Notebook: a minibinder against a fungal glycoside hydrolase 131 domain

A tryptophan stands out on the target's binding surface, held by an aromatic ring, a lysine and a backbone pairing from the binder. The target is the catalytic N-terminal domain of a glycoside hydrolase 131 protein from Agaricomycetes, and the binder is a 74-residue minibinder. Both the structures and the binding outcomes below were computed, not measured.

Target sequence: MRDEARPLNFTHEYQIVFAEPDDGSHVFGVKVGSSFTVPTASKLPTKTARNLEVLDHALNVLYSTPFDPSTWHNLAIQVDWDARTLGVFASKGGSRLKKVSKLVSNNSTKPVPEGRGDFHFGLLKLPLANPSDTTEQQGDVVRRGIQEGTLEGLYYSGVFVESATGGVSAGYSSIIPAF

Starting binder sequence: MRFVLIDDGEEQEFEVDDDIEDEEVTVEFEEDELVEEATLRRERDEETGALRAEIELRFKKDSNLLFAFNVEAA

Backbone model:
Amino acid sequence: MRDEARPLNFTHEYQIVFAEPDDGSHVFGVKVGSSFTVPTASKLPTKTARNLEVLDHALNVLYSTPFDPSTWHNLAIQVDWDARTLGVFASKGGSRLKKVSKLVSNNSTKPVPEGRGDFHFGLLKLPLANPSDTTEQQGDVVRRGIQEGTLEGLYYSGVFVESATGGVSAGYSSIIPAF
Amino acid sequence: MRFVLIDDGEEQEFEVDDDIEDEEVTVEFEEDELVEEATLRRERDEETGALRAEIELRFKKDSNLLFAFNVEAA
Repeated sequence: MRDEARPLNFTHEYQIVFAEPDDGSHVFGVKVGSSFTVPTASKLPTKTARNLEVLDHALNVLYSTPFDPSTWHNLAIQVDWDARTLGVFASKGGSRLKKVSKLVSNNSTKPVPEGRGDFHFGLLKLPLANPSDTTEQQGDVVRRGIQEGTLEGLYYSGVFVESATGGVSAGYSSIIPAF
Repeated sequence: MRFVLIDDGEEQEFEVDDDIEDEEVTVEFEEDELVEEATLRRERDEETGALRAEIELRFKKDSNLLFAFNVEAA
């Protein structure tokens, strides 16, 4: 039911979407919230905590936009496994996707163009190291970290994987050229 | 934590909390020729303390893939 709010706690880091090939870690990631640190940052939430951000394998920010309430955030991330590049398409609401990044190198990945991976979507909430703990205690985030147990959530739609060879199917009847 | 997948106007709700036992089950996902399998995962990561409620879509690498989604704050 959409009539109950399920806000995220932006003092935490959420990894909400990512692709992870069998041969490596996240080739790209999508984050909301405050990046996890030990010790816990002196000011939370962080400056960009309320932005939706797309990160490359090396954790460089490729795209950052306010994570607006009551607005669909539409994204498509192009991965070229041979060239090891990324490109980001985005829009909001009913608008068509458009290129919002340059085509960027993702050369920290391994050059493995074949094999399989997993495309994840949902919520992955990192704990917060307790700022009342000593620096040494904060390192034991598994046992001493904060997870509030609150009702938190996201809505997803239009989740799919497609070949970019024919372009990006951004709308019902039109195709946007791929990178 | 929970998320909702909207498919063809219908909502599916997925939930996890600190006390839930780990769960990994194959789920039905709308037909996508490049998705080989869909798996619901609900767990607390014992190495990091992260809470996870997500769907994993198994794909085969092909030279140039597009990964698409729409997301809205709940």

That tryptophan is target W81. In the starting model, binder F59, K61 and F67 packed against it, while binder S63 paired with its backbone. Nearby, binder K61 and R58 formed salt bridges with target D23, D22 and D118. Binder strands 5 and 6 supplied most of the contacts, and strand 1 ran along target residues 152 to 156. Each variant below was built from the reference, meaning the best design so far; a mutation was kept only if the variant was predicted to beat it.

1. Quick pass on V27→Q: it seemed to help predicted binding. Residue 27 sat on binder strand 3 and had no steady contact with the target, either as valine or as glutamine. The changes appeared elsewhere: binder R2 gained a backbone hydrogen bond with target L154, F3 came to rest on the same leucine, and L51 let go of Q147. Nothing at position 27 itself explained the gain. Q27 was carried forward into the reference.

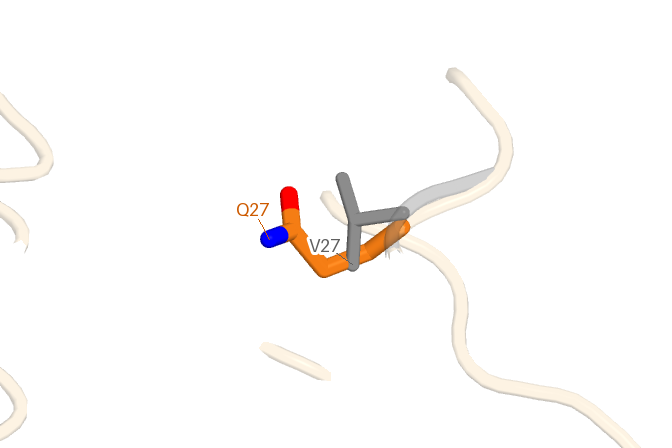
Close-up of V27→Q, with the old side chain gray and the new one orange; target residues would be blue, but none is close enough to be drawn. Here and below, any dashes link polar atoms that lie close in one sampled model; only those that persist from model to model count as bonds in the text.

2. What E56→H did, basically, was reduce predicted binding. E56, on binder strand 5, lay against target H120 with its negative charge uncomfortably near D118. H56 touched both residues, yet the variant lost F29's packing on F121 and V159, and D32's side-chain hydrogen bond to the backbone of V161. One possible reason is that the acid's charge was useful beside H120, since histidine can carry a positive charge. The reference kept E56.

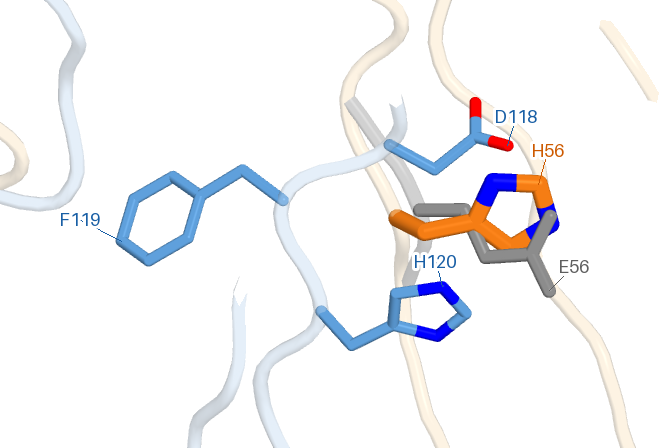
Close-up of E56→H with target residues D118, F119 and H120.

3. Affinity annotation (A50→M): a predicted decline from the reference. A50 sat on strand 5 against target L124 and L126, and M50 met the same two leucines. L51 regained Q147 and F67 reached A19, but M1 lost its backbone hydrogen bond with T150. The longer side chain was greasy enough for this patch, though it found no new partner there, so its extra bulk may simply have been unwelcome. A50 stayed.

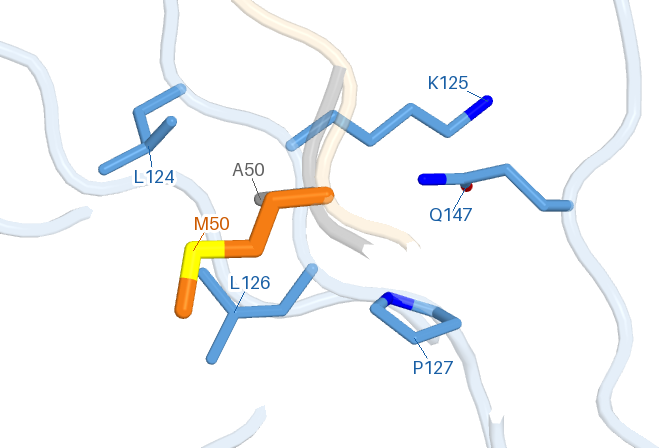
Close-up of A50→M with target residues L124, K125, L126, P127 and Q147.

4. Entry for I55→V: relative to the reference, predicted binding deteriorated. I55, in the middle of strand 5, packed on target F121 and paired with its backbone. V55 did both as well, but F29 no longer touched F121 or V159, and M1 lost its bond with T150. Valine is slightly smaller than isoleucine, so it probably offered less greasy surface to the phenylalanine. The mutation was dropped.

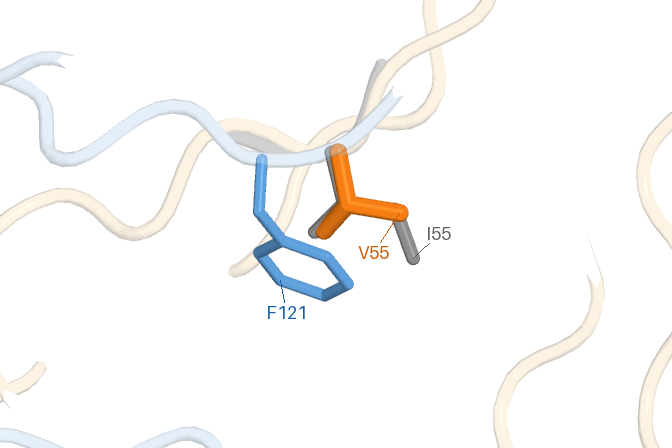
Close-up of I55→V with target residue F121.

5. Quick pass on L57→T: it seemed to hurt predicted binding. L57 on strand 5 covered target F119 and F121 and paired with the backbone of F119. T57 kept the pairing but lost the packing on both rings. F29 also came away from F121 and V159, although E56 gained a hydrogen bond with H120. Threonine is smaller and more polar, which likely made it a poor cover for two phenylalanines. L57 remained in the reference.

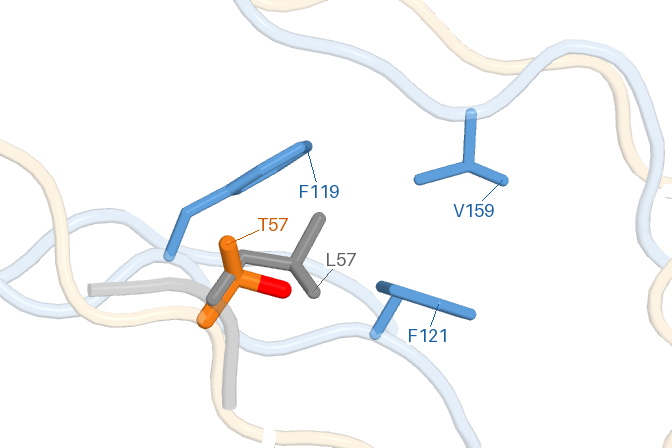
Close-up of L57→T with target residues F119, F121 and V159.

6. What R44→V did, basically, was weaken predicted binding. R44, on binder strand 4, used its side chain to hydrogen-bond the backbone of target V142. V44 had no steady contact with the target at all. Binder F3 also lost L154, and R52 lost L124. Valine has no polar group with which to replace the arginine's bond, a likely part of the decline. R44 was retained.

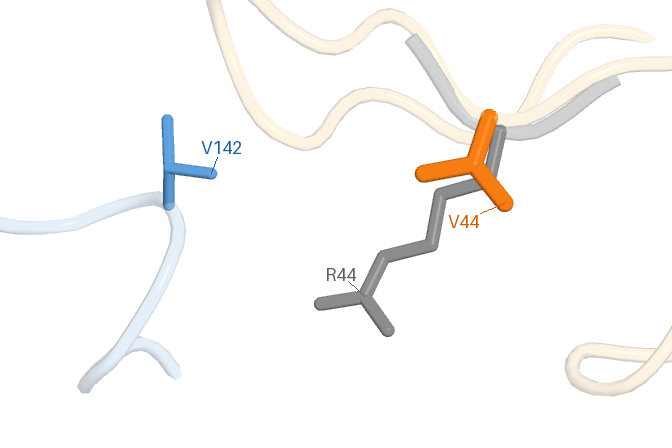
Close-up of R44→V with target residue V142.

7. Affinity annotation (E56→Q): a predicted decline from the reference. This second change at position 56 kept nearly the size of glutamate but removed its charge. Q56 still rested on target D118 and H120, and the like-charge clash with D118 was gone. Even so, F29 lost F121 and V159, and D32 lost its bond to V161. With size almost unchanged, the missing negative charge is the likeliest suspect. E56 stayed in place.

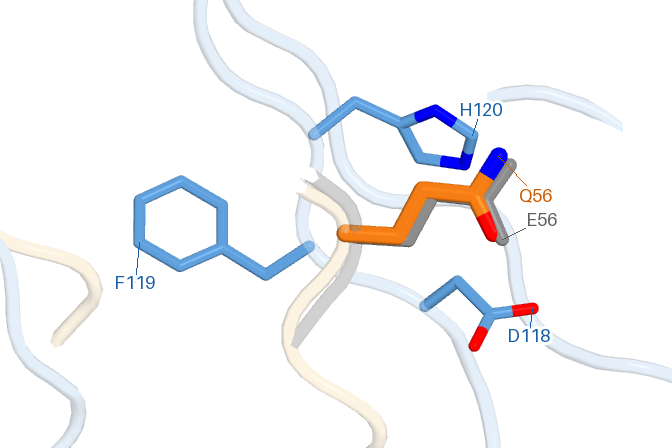
Close-up of E56→Q with target residues D118, F119 and H120.

8. Entry for E56→T: relative to the reference, predicted binding fell. T56 touched target D118 and H120 and even gained a hydrogen bond with H120. K60 was also no longer close to the like charge of R116. Against that, M1 lost its backbone bond with T150, and binder R2 lost its own with L154. Threonine, like histidine and glutamine before it, lacked glutamate's full negative charge, which may again have counted. The mutation was not kept.

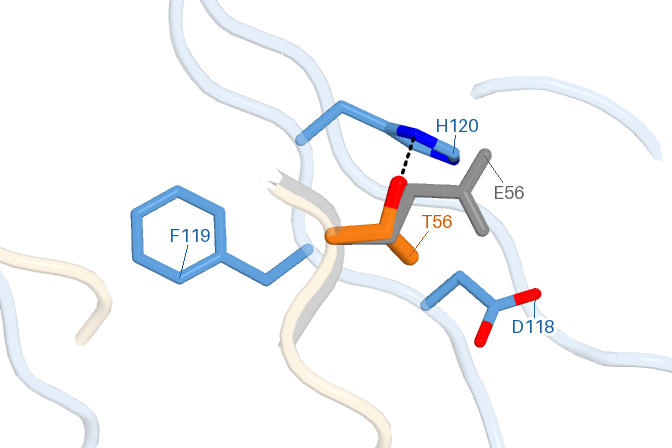
Close-up of E56→T with target residues D118, F119 and H120.

9. Quick pass on F69→M: it seemed to hurt predicted binding. F69, on binder strand 6, packed against target V17, V30, L75 and Y156. M69 held on to V17 and L75 and picked up I77 and F119, but lost V30 and Y156; the backbone pairing with L75 survived. Methionine is greasy but not aromatic, so it may have been a weaker partner for this site, tyrosine included. F69 was kept.

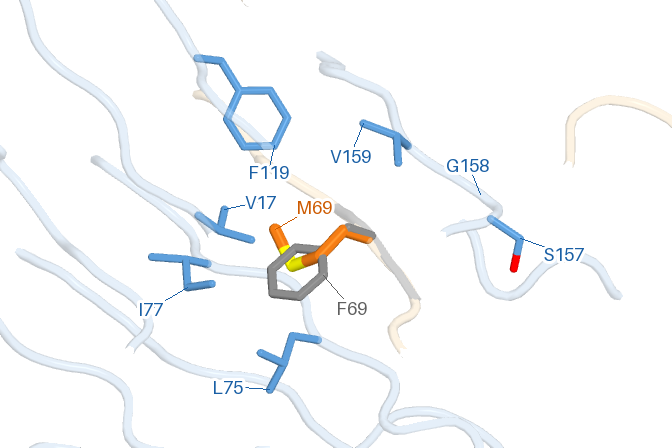
Close-up of F69→M with target residues V17, L75, I77, F119, S157, G158 and V159.

10. What A68→V did, basically, was lower predicted binding. A68 on strand 6 lay against target F160 and paired with its backbone, and V68 did the same. N70 gained a side-chain bond to the backbone of G158, while M1 lost T150, F3 lost L154 and F29 lost F121. The local contacts hardly changed, so the cause is uncertain; the added bulk may have fitted poorly. The reference kept A68.

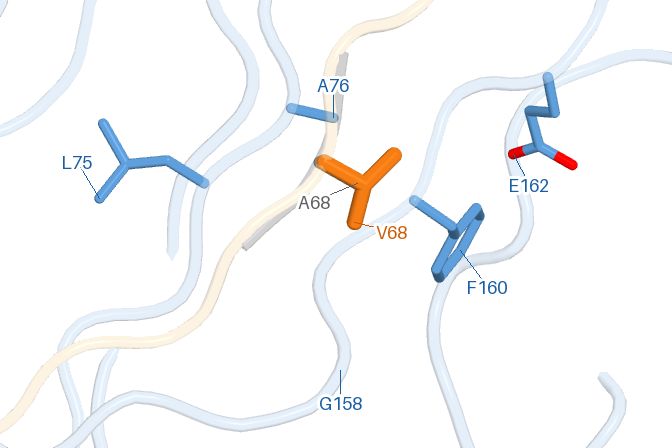
Close-up of A68→V with target residues L75, A76, G158, F160 and E162.

11. Affinity annotation (E72→L): a predicted decline from the reference. E72, near the end of strand 6, formed a salt bridge with target R2 and a side-chain hydrogen bond to the backbone of T71, while packing on S70, T71 and W72. L72 kept T71 and W72 and added Y155, but both polar links vanished. An uncharged leucine cannot answer an arginine, which probably outweighed the extra packing. E72 stayed.

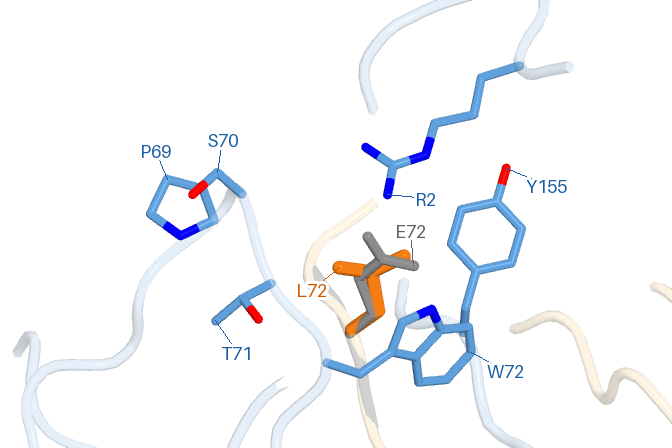
Close-up of E72→L with target residues R2, P69, S70, T71, W72 and Y155.

12. Entry for L5→A: relative to the reference, predicted binding improved. L5, on binder strand 1, had packed on target F121 and Y156. A5 met F121 and V159 instead and formed a backbone hydrogen bond with V159. The strand's other partners moved too: M1 exchanged T150 for S163, and binder R2 now lay on F160 and E162. The smaller side chain may have allowed this new pairing. A5 joined Q27 in the reference.

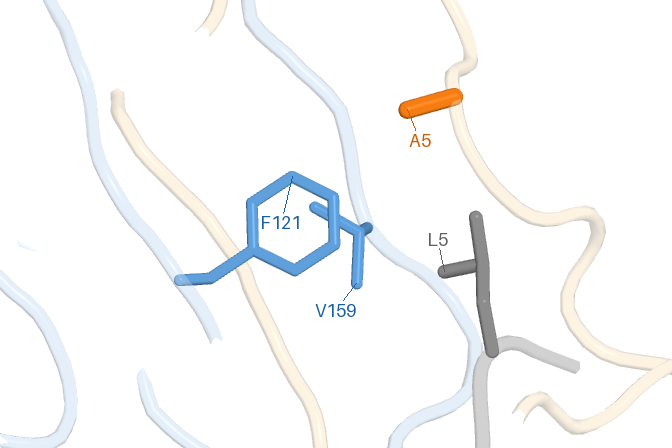
Close-up of L5→A, the old binder laid onto the new pose, with target residues F121 and V159.

13. Quick pass on D8→Q: it seemed neutral for predicted binding. D8 sat in the loop after strand 1, where its backbone hydrogen-bonded target S157. Q8 lost that bond and only skimmed S157, G158 and Y172. D7 lost its bond to S157 and binder R2 its bond with S169, while K61 gained packing on P21 and R116. Those gains and losses may have roughly cancelled. With no predicted advantage, Q8 was not carried forward.

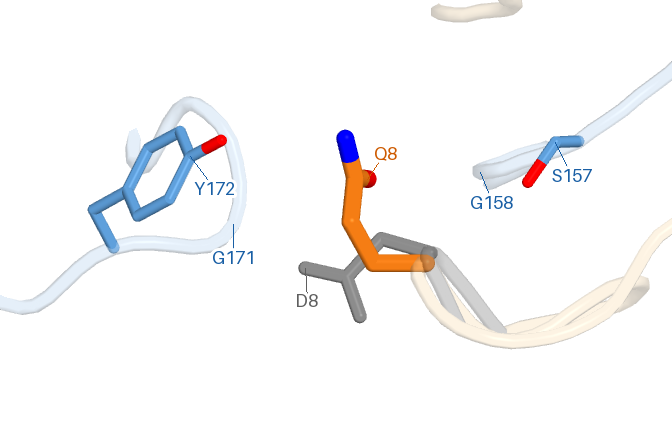
Close-up of D8→Q with target residues S157, G158, G171 and Y172.

14. What E13→K did, basically, was leave predicted binding about where it was. E13, on binder strand 2, made a salt bridge with target R6 and packed on Y155. K13 kept Y155 but put a like charge near R6, and found a new salt bridge with target D3. Binder E11 also gained W72 and Y155. The new ion pair plausibly made up for the old one. E13 remained in the reference.

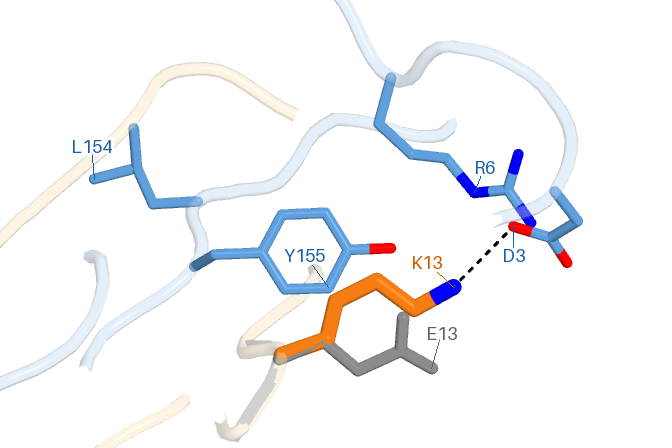
Close-up of E13→K with target residues D3, R6, L154 and Y155.

15. Affinity annotation (F14→Y): a large predicted decline from the reference. F14, on binder strand 2, packed on target F121, G122 and Y156 and paired with the backbone of L154. Y14 had no steady contact with the target. M1 lost S163, and binder R2 left F160 and E162 to sit near the like charge of target R6. The two side chains differ by one hydroxyl, whose polarity may have suited this greasy spot badly. F14 was kept.

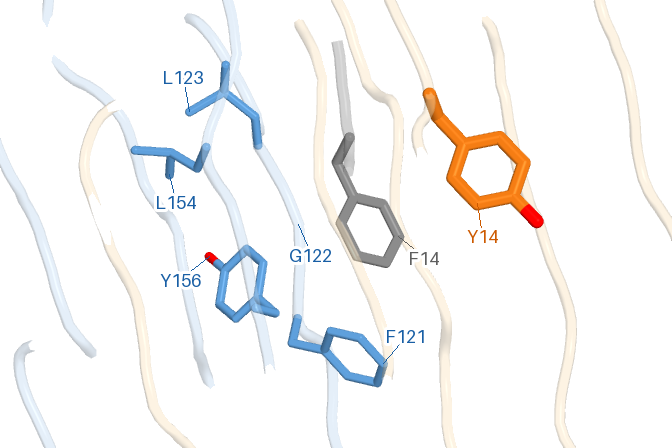
Close-up of F14→Y with target residues F121, G122, L123, L154 and Y156.

The overall best was therefore the starting design with V27→Q/L5→A, predicted to bind far better than the start.

Final binder sequence: MRFVAIDDGEEQEFEVDDDIEDEEVTQEFEEDELVEEATLRRERDEETGALRAEIELRFKKDSNLLFAFNVEAA

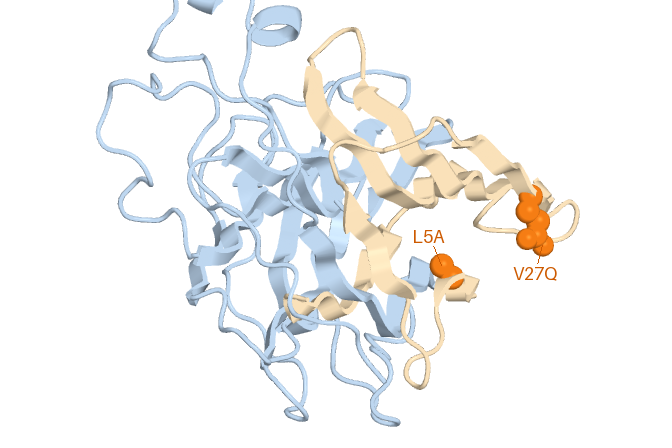
The whole final complex, target pale blue and binder pale orange, with the side chains that differ from the start as orange spheres.

What did this target want from a binder? The predictions favored greasy cover over its phenylalanines: leucine at 57 and isoleucine at 55 against F119 and F121, and phenylalanine at 14 and 69, where the aromatic ring also met Y156. Tyrosine at 14 was the costliest change tried. Small residues were favored at 50 and 68, and alanine at 5 came with a better predicted pairing along strand 1, though each of these rests on a single substitution.

Charge mattered at the edges. Glutamate at 72 answered target R2, and arginine at 44 reached the backbone of V142. Glutamate at 56 outdid all three replacements despite sitting near D118, so removing an apparent clash was no safe route to improvement. Positions 8 and 13 tolerated the one change tried at each. Glutamine at 27 was favored for reasons the contacts did not show.

The grip on W81 by F59, K61 and F67, and the salt bridges from R58 and K61, were never tested by mutation; they look important but remain unproven. The predictions advise against trimming or adding polarity to the greasy core, adding bulk at the small positions, and giving up charged side chains that have a partner on the target.